# Fitting a helical minibinder to a DUF2116 family Zn-ribbon protein

Target sequence: MEPATTRPCLACGKPVKGRIDKKFCDDYCRNVYNNQTKLDESTLVRQIINTLKKNRRILADFLGDKGITKVAKTKLLQAGFQFSYHTHQYVNQKGDIYFFCFEYGYLPLESDWYLLVKRKEEKKEQ

Starting binder sequence: MSESERERILDEIRDFFEVLFGSSASKLMRRAEKLSDEELEEFYRFMRRAMDNGAPYADFLKLLEKLKRSQ

Co-folded model of the target and the binder:
């Protein structure tokens, strides 16, 4: 008789008896684990989205009602801007890289300045 | 201004329109390309000052429309 293999339940940690591929005590534990995994993924996605939205709000605040302005890097840092969080990039013909948080972009300039832009929303061509 | 200077200025304005206005940039460029050298230089100076000081979109569009009418 092969001894029962015991592995911790992925949800509760109690020993699971039976087939080697059995991962949960019962349907309750499986459902708890699946729900927790979905919550953890949702939390990470929400945190990233919130950081991007904060960056977007900071850029919008410096721009005000303008479509373009220049701002010092230190002002962005003081506002809590996180330069590595952006949604996409626009590369112009000269090779300059604008980093965008949604419709708001930032381009590094000399001497630790940034050019901030608000790109007008594109409409799909009919 | 020289033809080469005019082309350089138009290229800078094109980059500016593309980053700010996306797919509408080509329509705006066709208007800018019709400006006289003097009108184009006036628009370019405004563009450069706006990069330093900030400006709303409406100011660029109003200036471009004003200069078109003077022709």
């Amino acid at each position: 008789m092969e001894p029962a293999t015991t592995r911790p339940c992925l949800a509760c940690g109690k020993p699971v008896k039976g087939r080697i591929d059995k991962k949960f005590c019962d349907d309750y534990c499986r459902n708890v684990y699946n729900n927790q995994t979905k919550l953890d993924e949702s939390t990470l996605v929400r945190q990233i989205i919130n950081t991007l939205k904060k960056n977007r709000r900071i850029l919008a605040d410096f721009l005000g009602d303008k479509g373009i302005t220049k701002v010092a890097k230190t002002k962005l840092l003081q506002a809590g801007f996180q330069f590595s969080y952006h949604t996409h990039q626009y590369v112009n013909q000269k090779g300059d890289i604008y980093f965008f948080c949604f419709e708001y972009g930032y381009l590094p300039l000399e001497s630790d300045w940034y050019l901030l832009v608000k790109r007008k929303e594109e409409k799909k061509e009919q | 201004m020289s033809e080469s200077e005019r082309e350089r200025i138009l290229d800078e304005i094109r980059d500016f329109f593309e980053v700010l206005f996306g797919s509408s940039a080509s329509k705006l460029m066709r208007r800018a390309e019709k400006l006289s050298d003097e009108e184009l230089e006036e628009f370019y100076r405004f563009m450069r000052r706006a990069m330093d000081n900030g400006a709303p979109y409406a100011d660029f569009l109003k200036l471009l429309e004003k200069l078109k009418r003077s022709q």

The target is a DUF2116 family Zn-ribbon domain-containing protein from Bacteroidota, and the sequence may represent just one domain. The site consists of strands bearing I68, K70, Y90, Y98 and V117, with adjoining loops that include R119 and K120.

The 71-residue binder lays helix 1 across this surface, with its F16 on target I68, V19 on target Y90 and Y98, and L20 on target V117. Binder M51 and F60 also pack on I68, binder D52 forms a salt bridge with target K70, and the backbone of binder A55 hydrogen-bonds to that of target G67 and I68.

Every structure and binding outcome here comes from computation, not experiment. Each variant is built from, and compared with, the best design so far, called the current lead.

## Helix 4 beside target G67

The first mutation is Y57L. In the starting binder, Y57 packs on target G67 and K118 and hydrogen-bonds to the K118 backbone. Predicted binding is stronger, and this variant becomes the current lead. L57 keeps the G67 contact and rests on target K120 in place of K118. The hydrogen bond is evidently dispensable, and a side chain smaller than tyrosine may fit more comfortably between the glycine and the lysine's hydrocarbon stem.

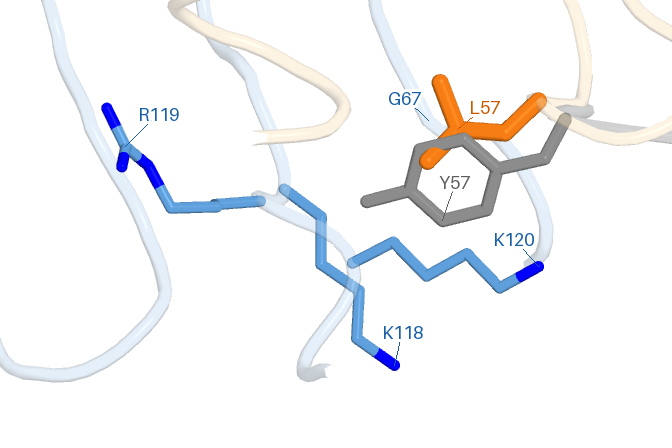
Y57L near target G67, K118 and K120, with the old side chain in gray, the new one in orange and target residues in blue. Here and below, any dashes link polar atoms that lie close in one sampled model; the discussion ignores those that don't recur across predictions.

L57N then replaces the leucine that packs on target G67 and K120. The variant comes out far behind in the prediction, and L57 stays. No reliable bound arrangement emerges. Asparagine resembles leucine in shape but ends in a polar amide, so it probably offers too little packing surface to repay the cost of shedding water.

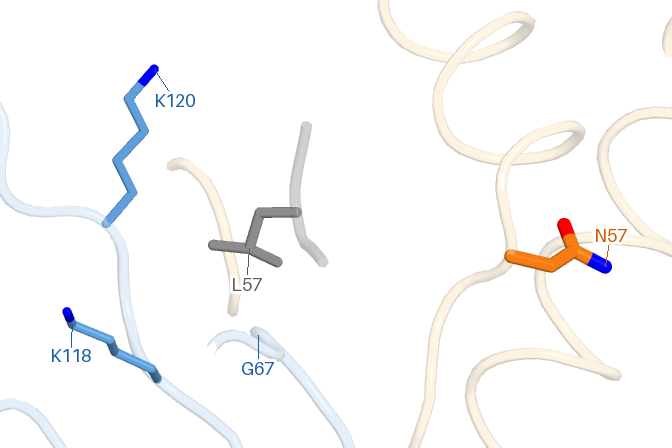
L57N overlaid on the current lead's pose, with target G67, K118 and K120.

## The rim and the strand face

E12Q + N53F changes two peripheral binder residues: E12 grazes target K94, and N53 grazes target K66 and T69. Predicted binding is weaker, so neither is kept. The replacements remain just as marginal, while binder L57 loses its packing on target K120. The phenylalanine finds nothing to settle against, and removing an acid near a lysine may also cost something.

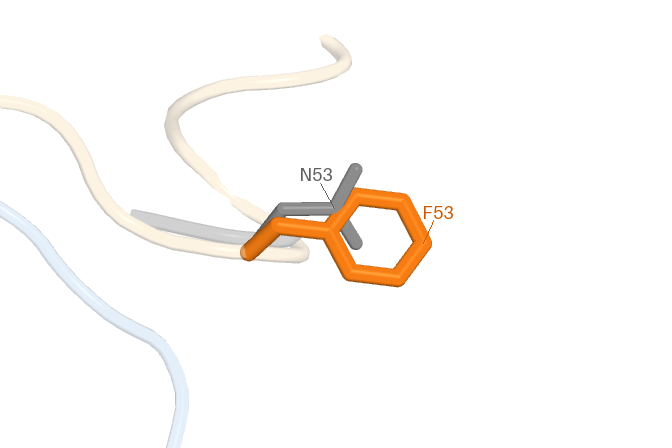
The binder mutation N53F, with no target residue close enough to be drawn.

In S24T + N53Q + A55V, the original S24 has no steady partner, N53 lies at the rim, and A55 makes the backbone bonds to target G67 and I68. Predicted binding is much weaker, and the lead is unchanged. V55 preserves those bonds, T24 reaches target E122, and Q53 only brushes target T69. Binder V19 trades target F100 for V117. A branched residue might strain the loop at 55, although the three effects cannot be separated.

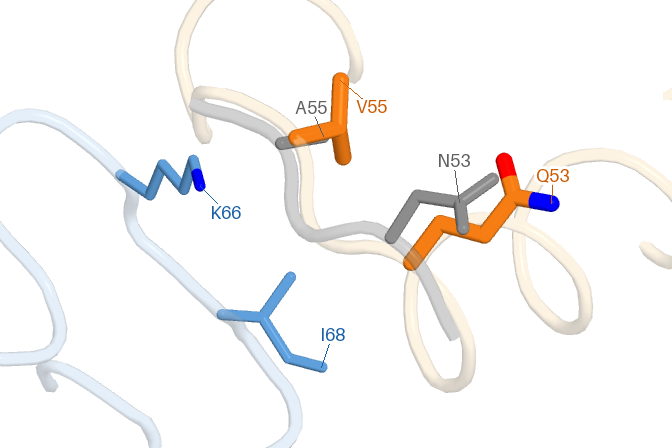
A55V and N53Q beside target K66 and I68.

L20Y enlarges a binder residue that packs on target V117 and shares a backbone hydrogen bond with target K120. It falls far behind in the prediction and is dropped. The complex no longer has a dependable pose, which suggests that the space beside V117 is too tight for a tyrosine ring.

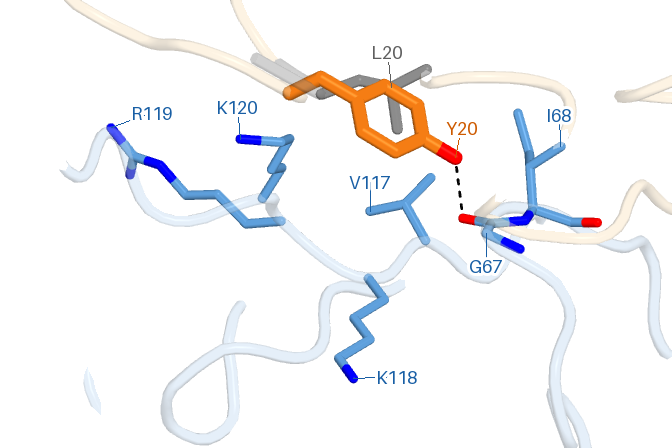
L20Y among target G67, I68, V117 and K120.

The next variant is E18F + L57E. Binder E18 hydrogen-bonds to target Y90, and L57 lies on target G67 and K120. Predicted binding is weaker, leaving the lead in place. F18 packs on Y90 and makes a backbone hydrogen bond to target R119, while binder D15 gains a bond to Y90 and V19 gains packing on target V117. E57, however, holds no steady contact. The lost packing at 57 is a plausible cause, and nearby lysines do not guarantee a glutamate a salt bridge.

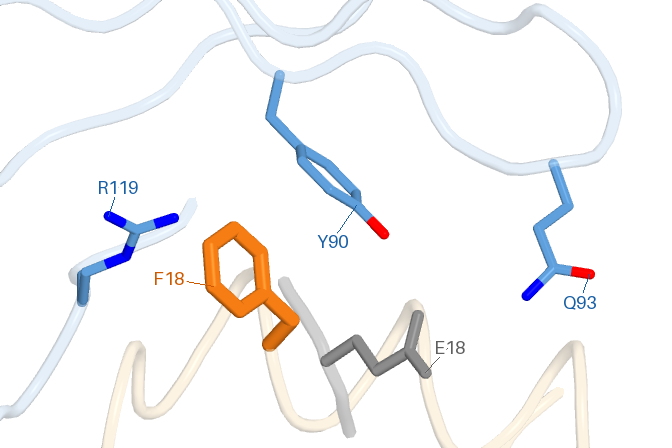
E18F with target Y90, Q93 and R119.

E18D + L20Q + S24M alters the binder's link to target Y90, its leucine on target V117 and the unengaged S24. This combination comes out far behind in the prediction and is discarded. D18 bonds to target R119 through the backbone but no longer to Y90, and M24 finds no partner. Q20 keeps the leucine's contacts and adds a hydrogen bond to the target G67 backbone. Elsewhere, binder D15 bonds to target N92, binder M51 packs on target I68, and V19 shifts from target F100 to V117. The added contacts do not explain the loss; partly burying an amide at 20 may cost more than they return.

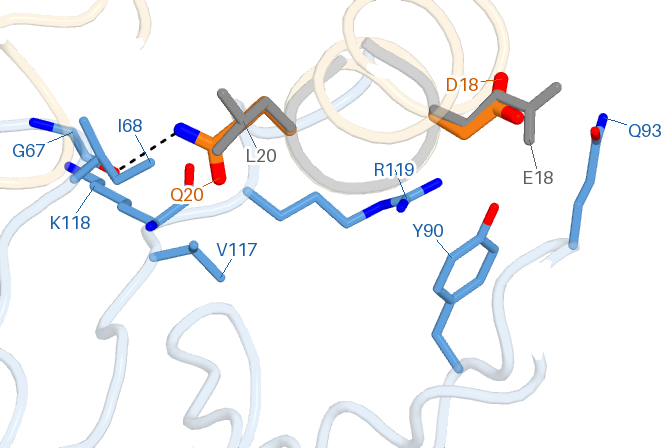
L20Q and E18D with target G67, Y90, V117 and R119.

## The binder loop and its flanking helices

A55P + L57Q changes both the alanine that pairs with the target's G67–I68 backbone and the leucine on target G67 and K120. Predicted binding is far weaker, and neither mutation survives. No trustworthy pose is found. Proline has no backbone NH and restricts the loop's shape, while glutamine makes 57 polar, so either could be responsible.

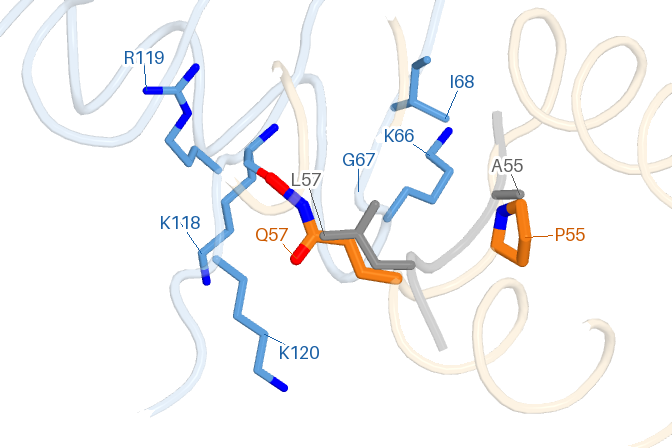
L57Q and A55P near target G67, I68, K118 and K120.

R14K + D15A + A50H follows. Binder D15 packs on target N92, whereas R14 and A50 only skim target Q93 and I68, respectively. The prediction puts this variant far behind the lead, which stands. It too lacks a credible bound pose. Alanine strips away an acid facing a polar target loop, and histidine may crowd I68, but neither explanation is tested alone.

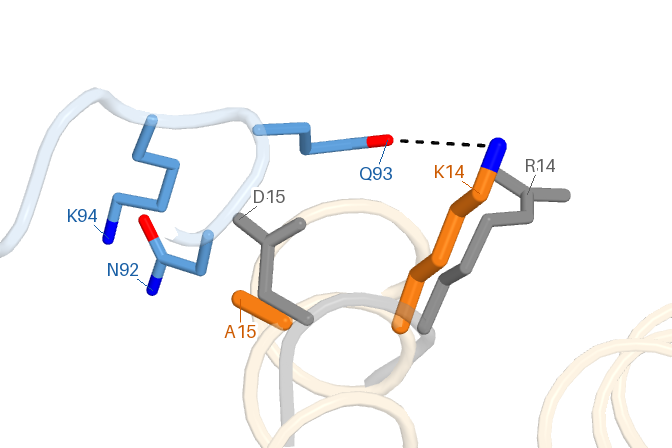
D15A and R14K facing target N92, Q93 and K94.

F16L + S24E modifies the binder phenylalanine on target I68 and the serine that has no steady contact. Predicted binding is much stronger, and both mutations enter the current lead. L16 still packs on I68, and E24 forms a salt bridge with target K120. Leucine may nest more easily against the isoleucine, while glutamate has the reach and charge that serine lacks. How the gain divides between them is unknown.

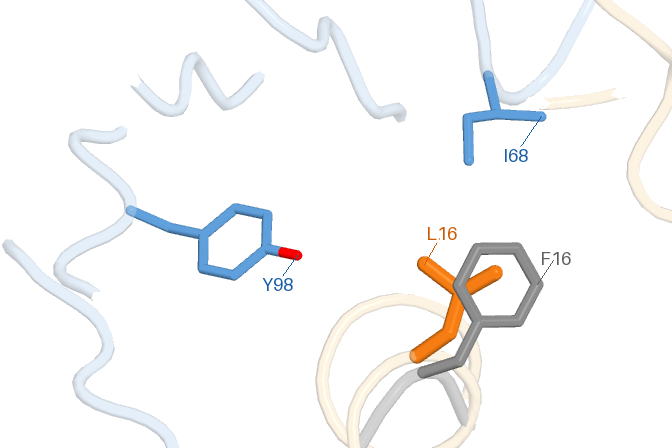
F16L beside target I68 and Y98.

L20D + N53D + L57H replaces the binder leucines on target V117 and on target G67 and K120, along with the asparagine near target K66 and T69. The variant comes out behind in the prediction and is not adopted. D20 retains the old contacts, D53 stays peripheral, and binder V19 gains V117. H57 packs on G67, K118 and K120 and hydrogen-bonds to the target K118 backbone. With so much contact preserved, a likely cost is the charge placed against nonpolar V117.

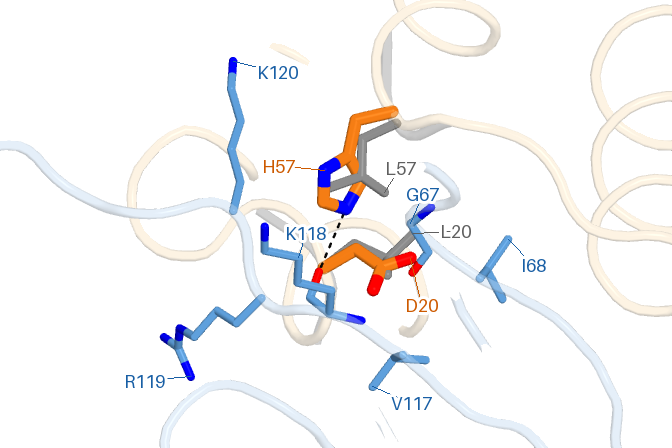
L20D and L57H with target G67, V117, K118 and K120.

In L16M + F21I + E24K, the outgoing binder residues are L16 on target I68, F21 on target K120, and E24, which pairs with that same lysine. Predicted binding is weaker, so all three stay as they were. M16 and I21 make only glancing contact, and K24 has no steady partner. Binder V19 gains target V117, but L57 loses target G67. Looser packing and a positive charge beside K120 could both contribute.

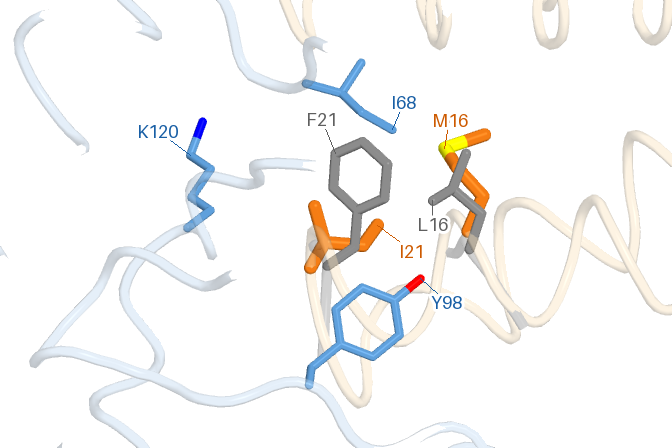
F21I and L16M near target I68, Y98 and K120.

A50G + G54L + P56Q reworks the end of helix 3 and the loop, where all three binder residues lightly touch the target's D65–T69 stretch. Predicted binding is much weaker, and the variant is set aside. Its placement on the target is uncertain. These residues may matter chiefly for shape: glycine permits unusual backbone angles, proline stiffens a loop, and alanine supports a helix.

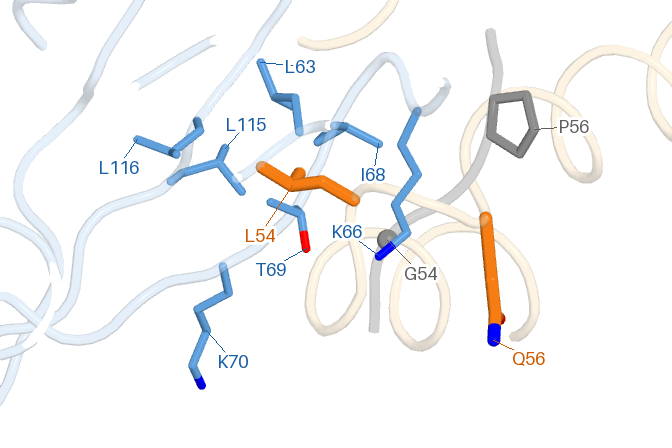
G54L and P56Q overlaid on the current lead's pose, near target K66, I68, T69 and K70.

E24L + A55G changes the binder's salt-bridge partner for target K120 and the alanine bonded to target G67 and I68. It lands far behind in the prediction, and the lead holds. L24 makes no steady contact, while G55 keeps the backbone bonds. The missing ion pair, a floppier loop or both could account for the drop.

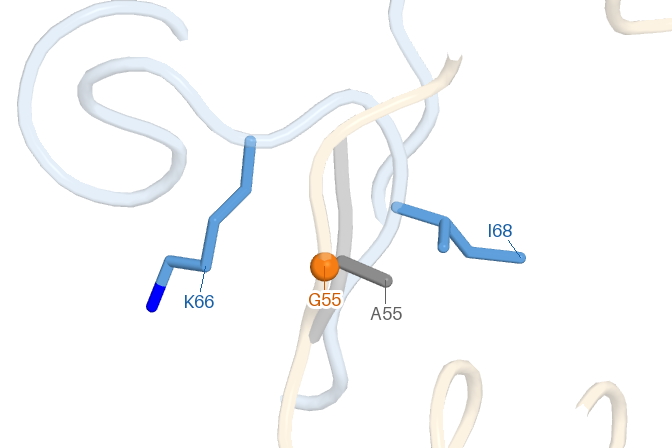
A55G beside target K66 and I68.

R14D + A55I + L57A involves the binder arginine skimming target Q93, the backbone-paired alanine, and the leucine on target G67 and K120. Predicted binding is again far weaker, and nothing is carried forward. D14 gains a hydrogen bond to Q93 and I55 keeps the backbone pairing, but A57 scarcely reaches G67, and binder L16 comes off target I68. The lost packing probably outweighs the new bond.

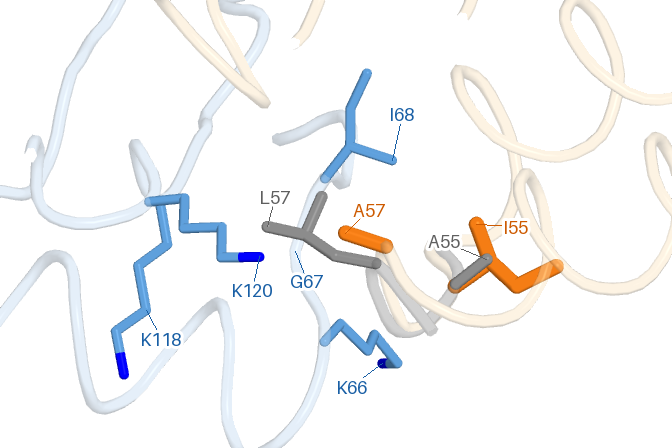
A55I and L57A with target G67, I68, K118 and K120.

L16F + A55S returns phenylalanine to the binder position on target I68 and adds a hydroxyl to the residue paired with the target's G67–I68 backbone. The variant trails far behind in the prediction and is rejected. Both positions keep their contacts, though binder D15 loses a salt bridge with target K94. The result fits a preference for leucine at 16, alanine at 55 or both, but the contacts say little about its size.

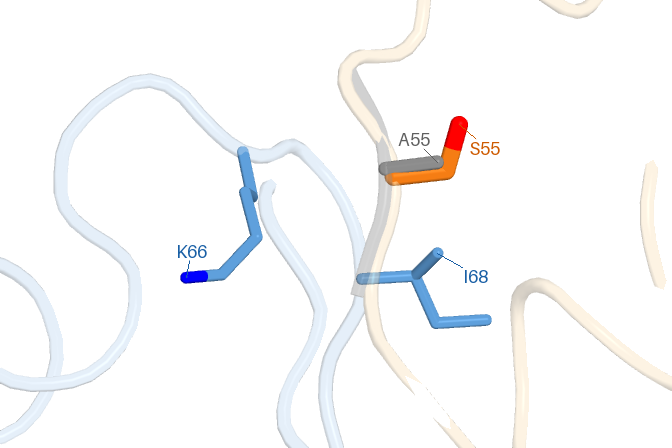
A55S next to target K66 and I68.

## Around target Q93, K70 and Y98

R14E + D52E + L57H touches three separate areas. Binder R14 grazes target Q93, D52 pairs with target K70, and L57 packs on target G67 and K120. The variant comes out ahead in the prediction and becomes the current lead, with all three mutations.

E14 hydrogen-bonds to Q93, and the longer E52 packs on K70 while keeping the salt bridge. H57 adds packing on target K118 and a bond to its backbone, apparently combining a flat packing face with a polar edge. Binder D15 now packs on Q93 and bonds to its side chain and backbone, giving up its salt bridge with target K94; binder E18 loses its bond to target Y90. Since H57 also appears in an earlier variant with weaker predicted binding, the credit belongs to the combination.

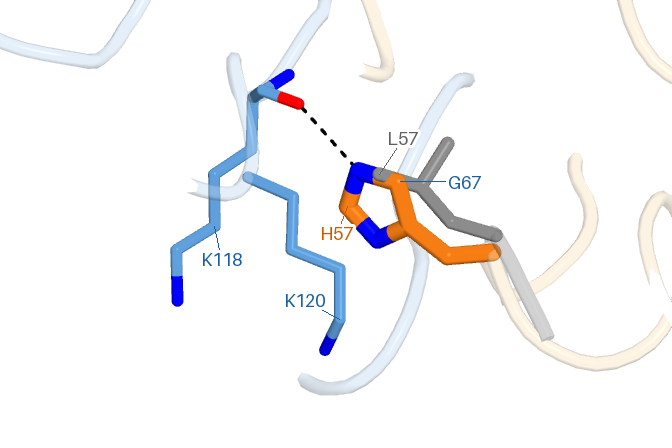
L57H with target G67, K118 and K120.

E14Q + D15L removes two binder acids: E14 bonds to target Q93, and D15 both bonds to Q93 and packs on it and on target N92. Predicted binding is much weaker, so the acids are retained. Q14 has no steady contact, and L15 packs on target Y98 instead. That nonpolar contact seems a poor exchange for the hydrogen-bond network.

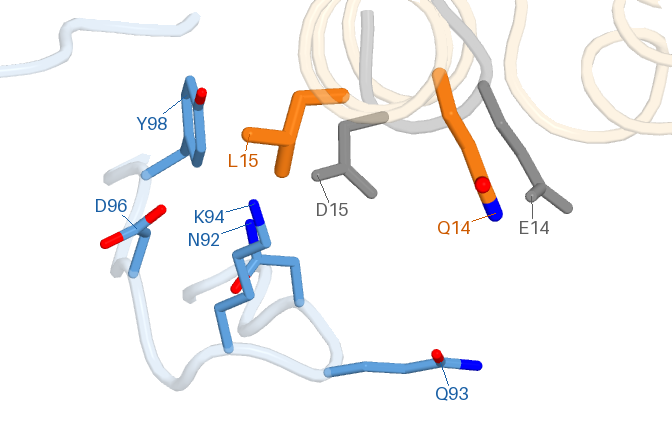
D15L and E14Q near target N92, Q93, K94 and Y98.

V19S shrinks the binder residue that sits among target Y90, Y98, F100 and V117. It comes out behind in the prediction, and valine stays. S19 touches only Y98. A small polar side chain probably leaves this hydrophobic hollow underfilled.

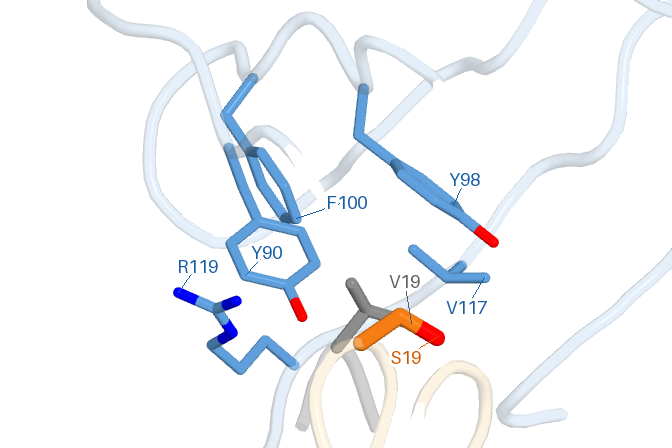
V19S amid target Y90, Y98, F100 and V117.

## What this target wants from a binder

The best design overall carries R14E + F16L + S24E + D52E + Y57H relative to the start. Its predicted binding is much stronger than the starting binder's, and its interface is modelled with confidence.

Final binder sequence: MSESERERILDEIEDLFEVLFGSEASKLMRRAEKLSDEELEEFYRFMRRAMENGAPHADFLKLLEKLKRSQ

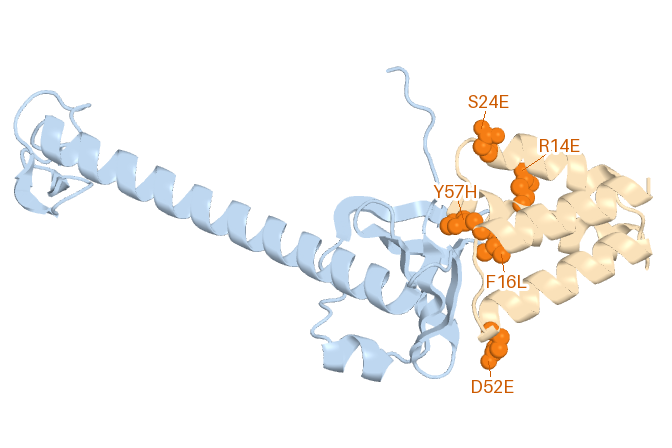
The whole final complex, with the target in pale blue, the binder in pale orange and side chains that differ from the start as orange spheres.

The predictions favor a hydrophobic center built from moderately sized side chains: binder V19 among target Y90, Y98, F100 and V117, L20 on target V117, and L16 on target I68. They disfavor serine at 19 and tyrosine at 20, and variants with a polar residue at 20 also fall behind. Binder M51 and F60 complete the packing on target L115 and I68, though neither is varied.

Around this center, the predictions favor acids with specific partners: binder E14 and D15 at target Q93, E52 at target K70, and E24, which pairs with target K120 when first introduced. The evidence for each comes from combined mutations.

At binder position 57, leucine or histidine is favored for packing on target G67 and the neighboring lysines. Asparagine is strongly disfavored, and variants containing glutamate, glutamine or alanine there all fall behind. Finally, the predictions favor leaving the binder's G54–A55–P56 loop intact, with A55 paired to the backbone of target G67 and I68. Every variant that alters this loop, always alongside other mutations, has much weaker predicted binding, even when the backbone bonds survive.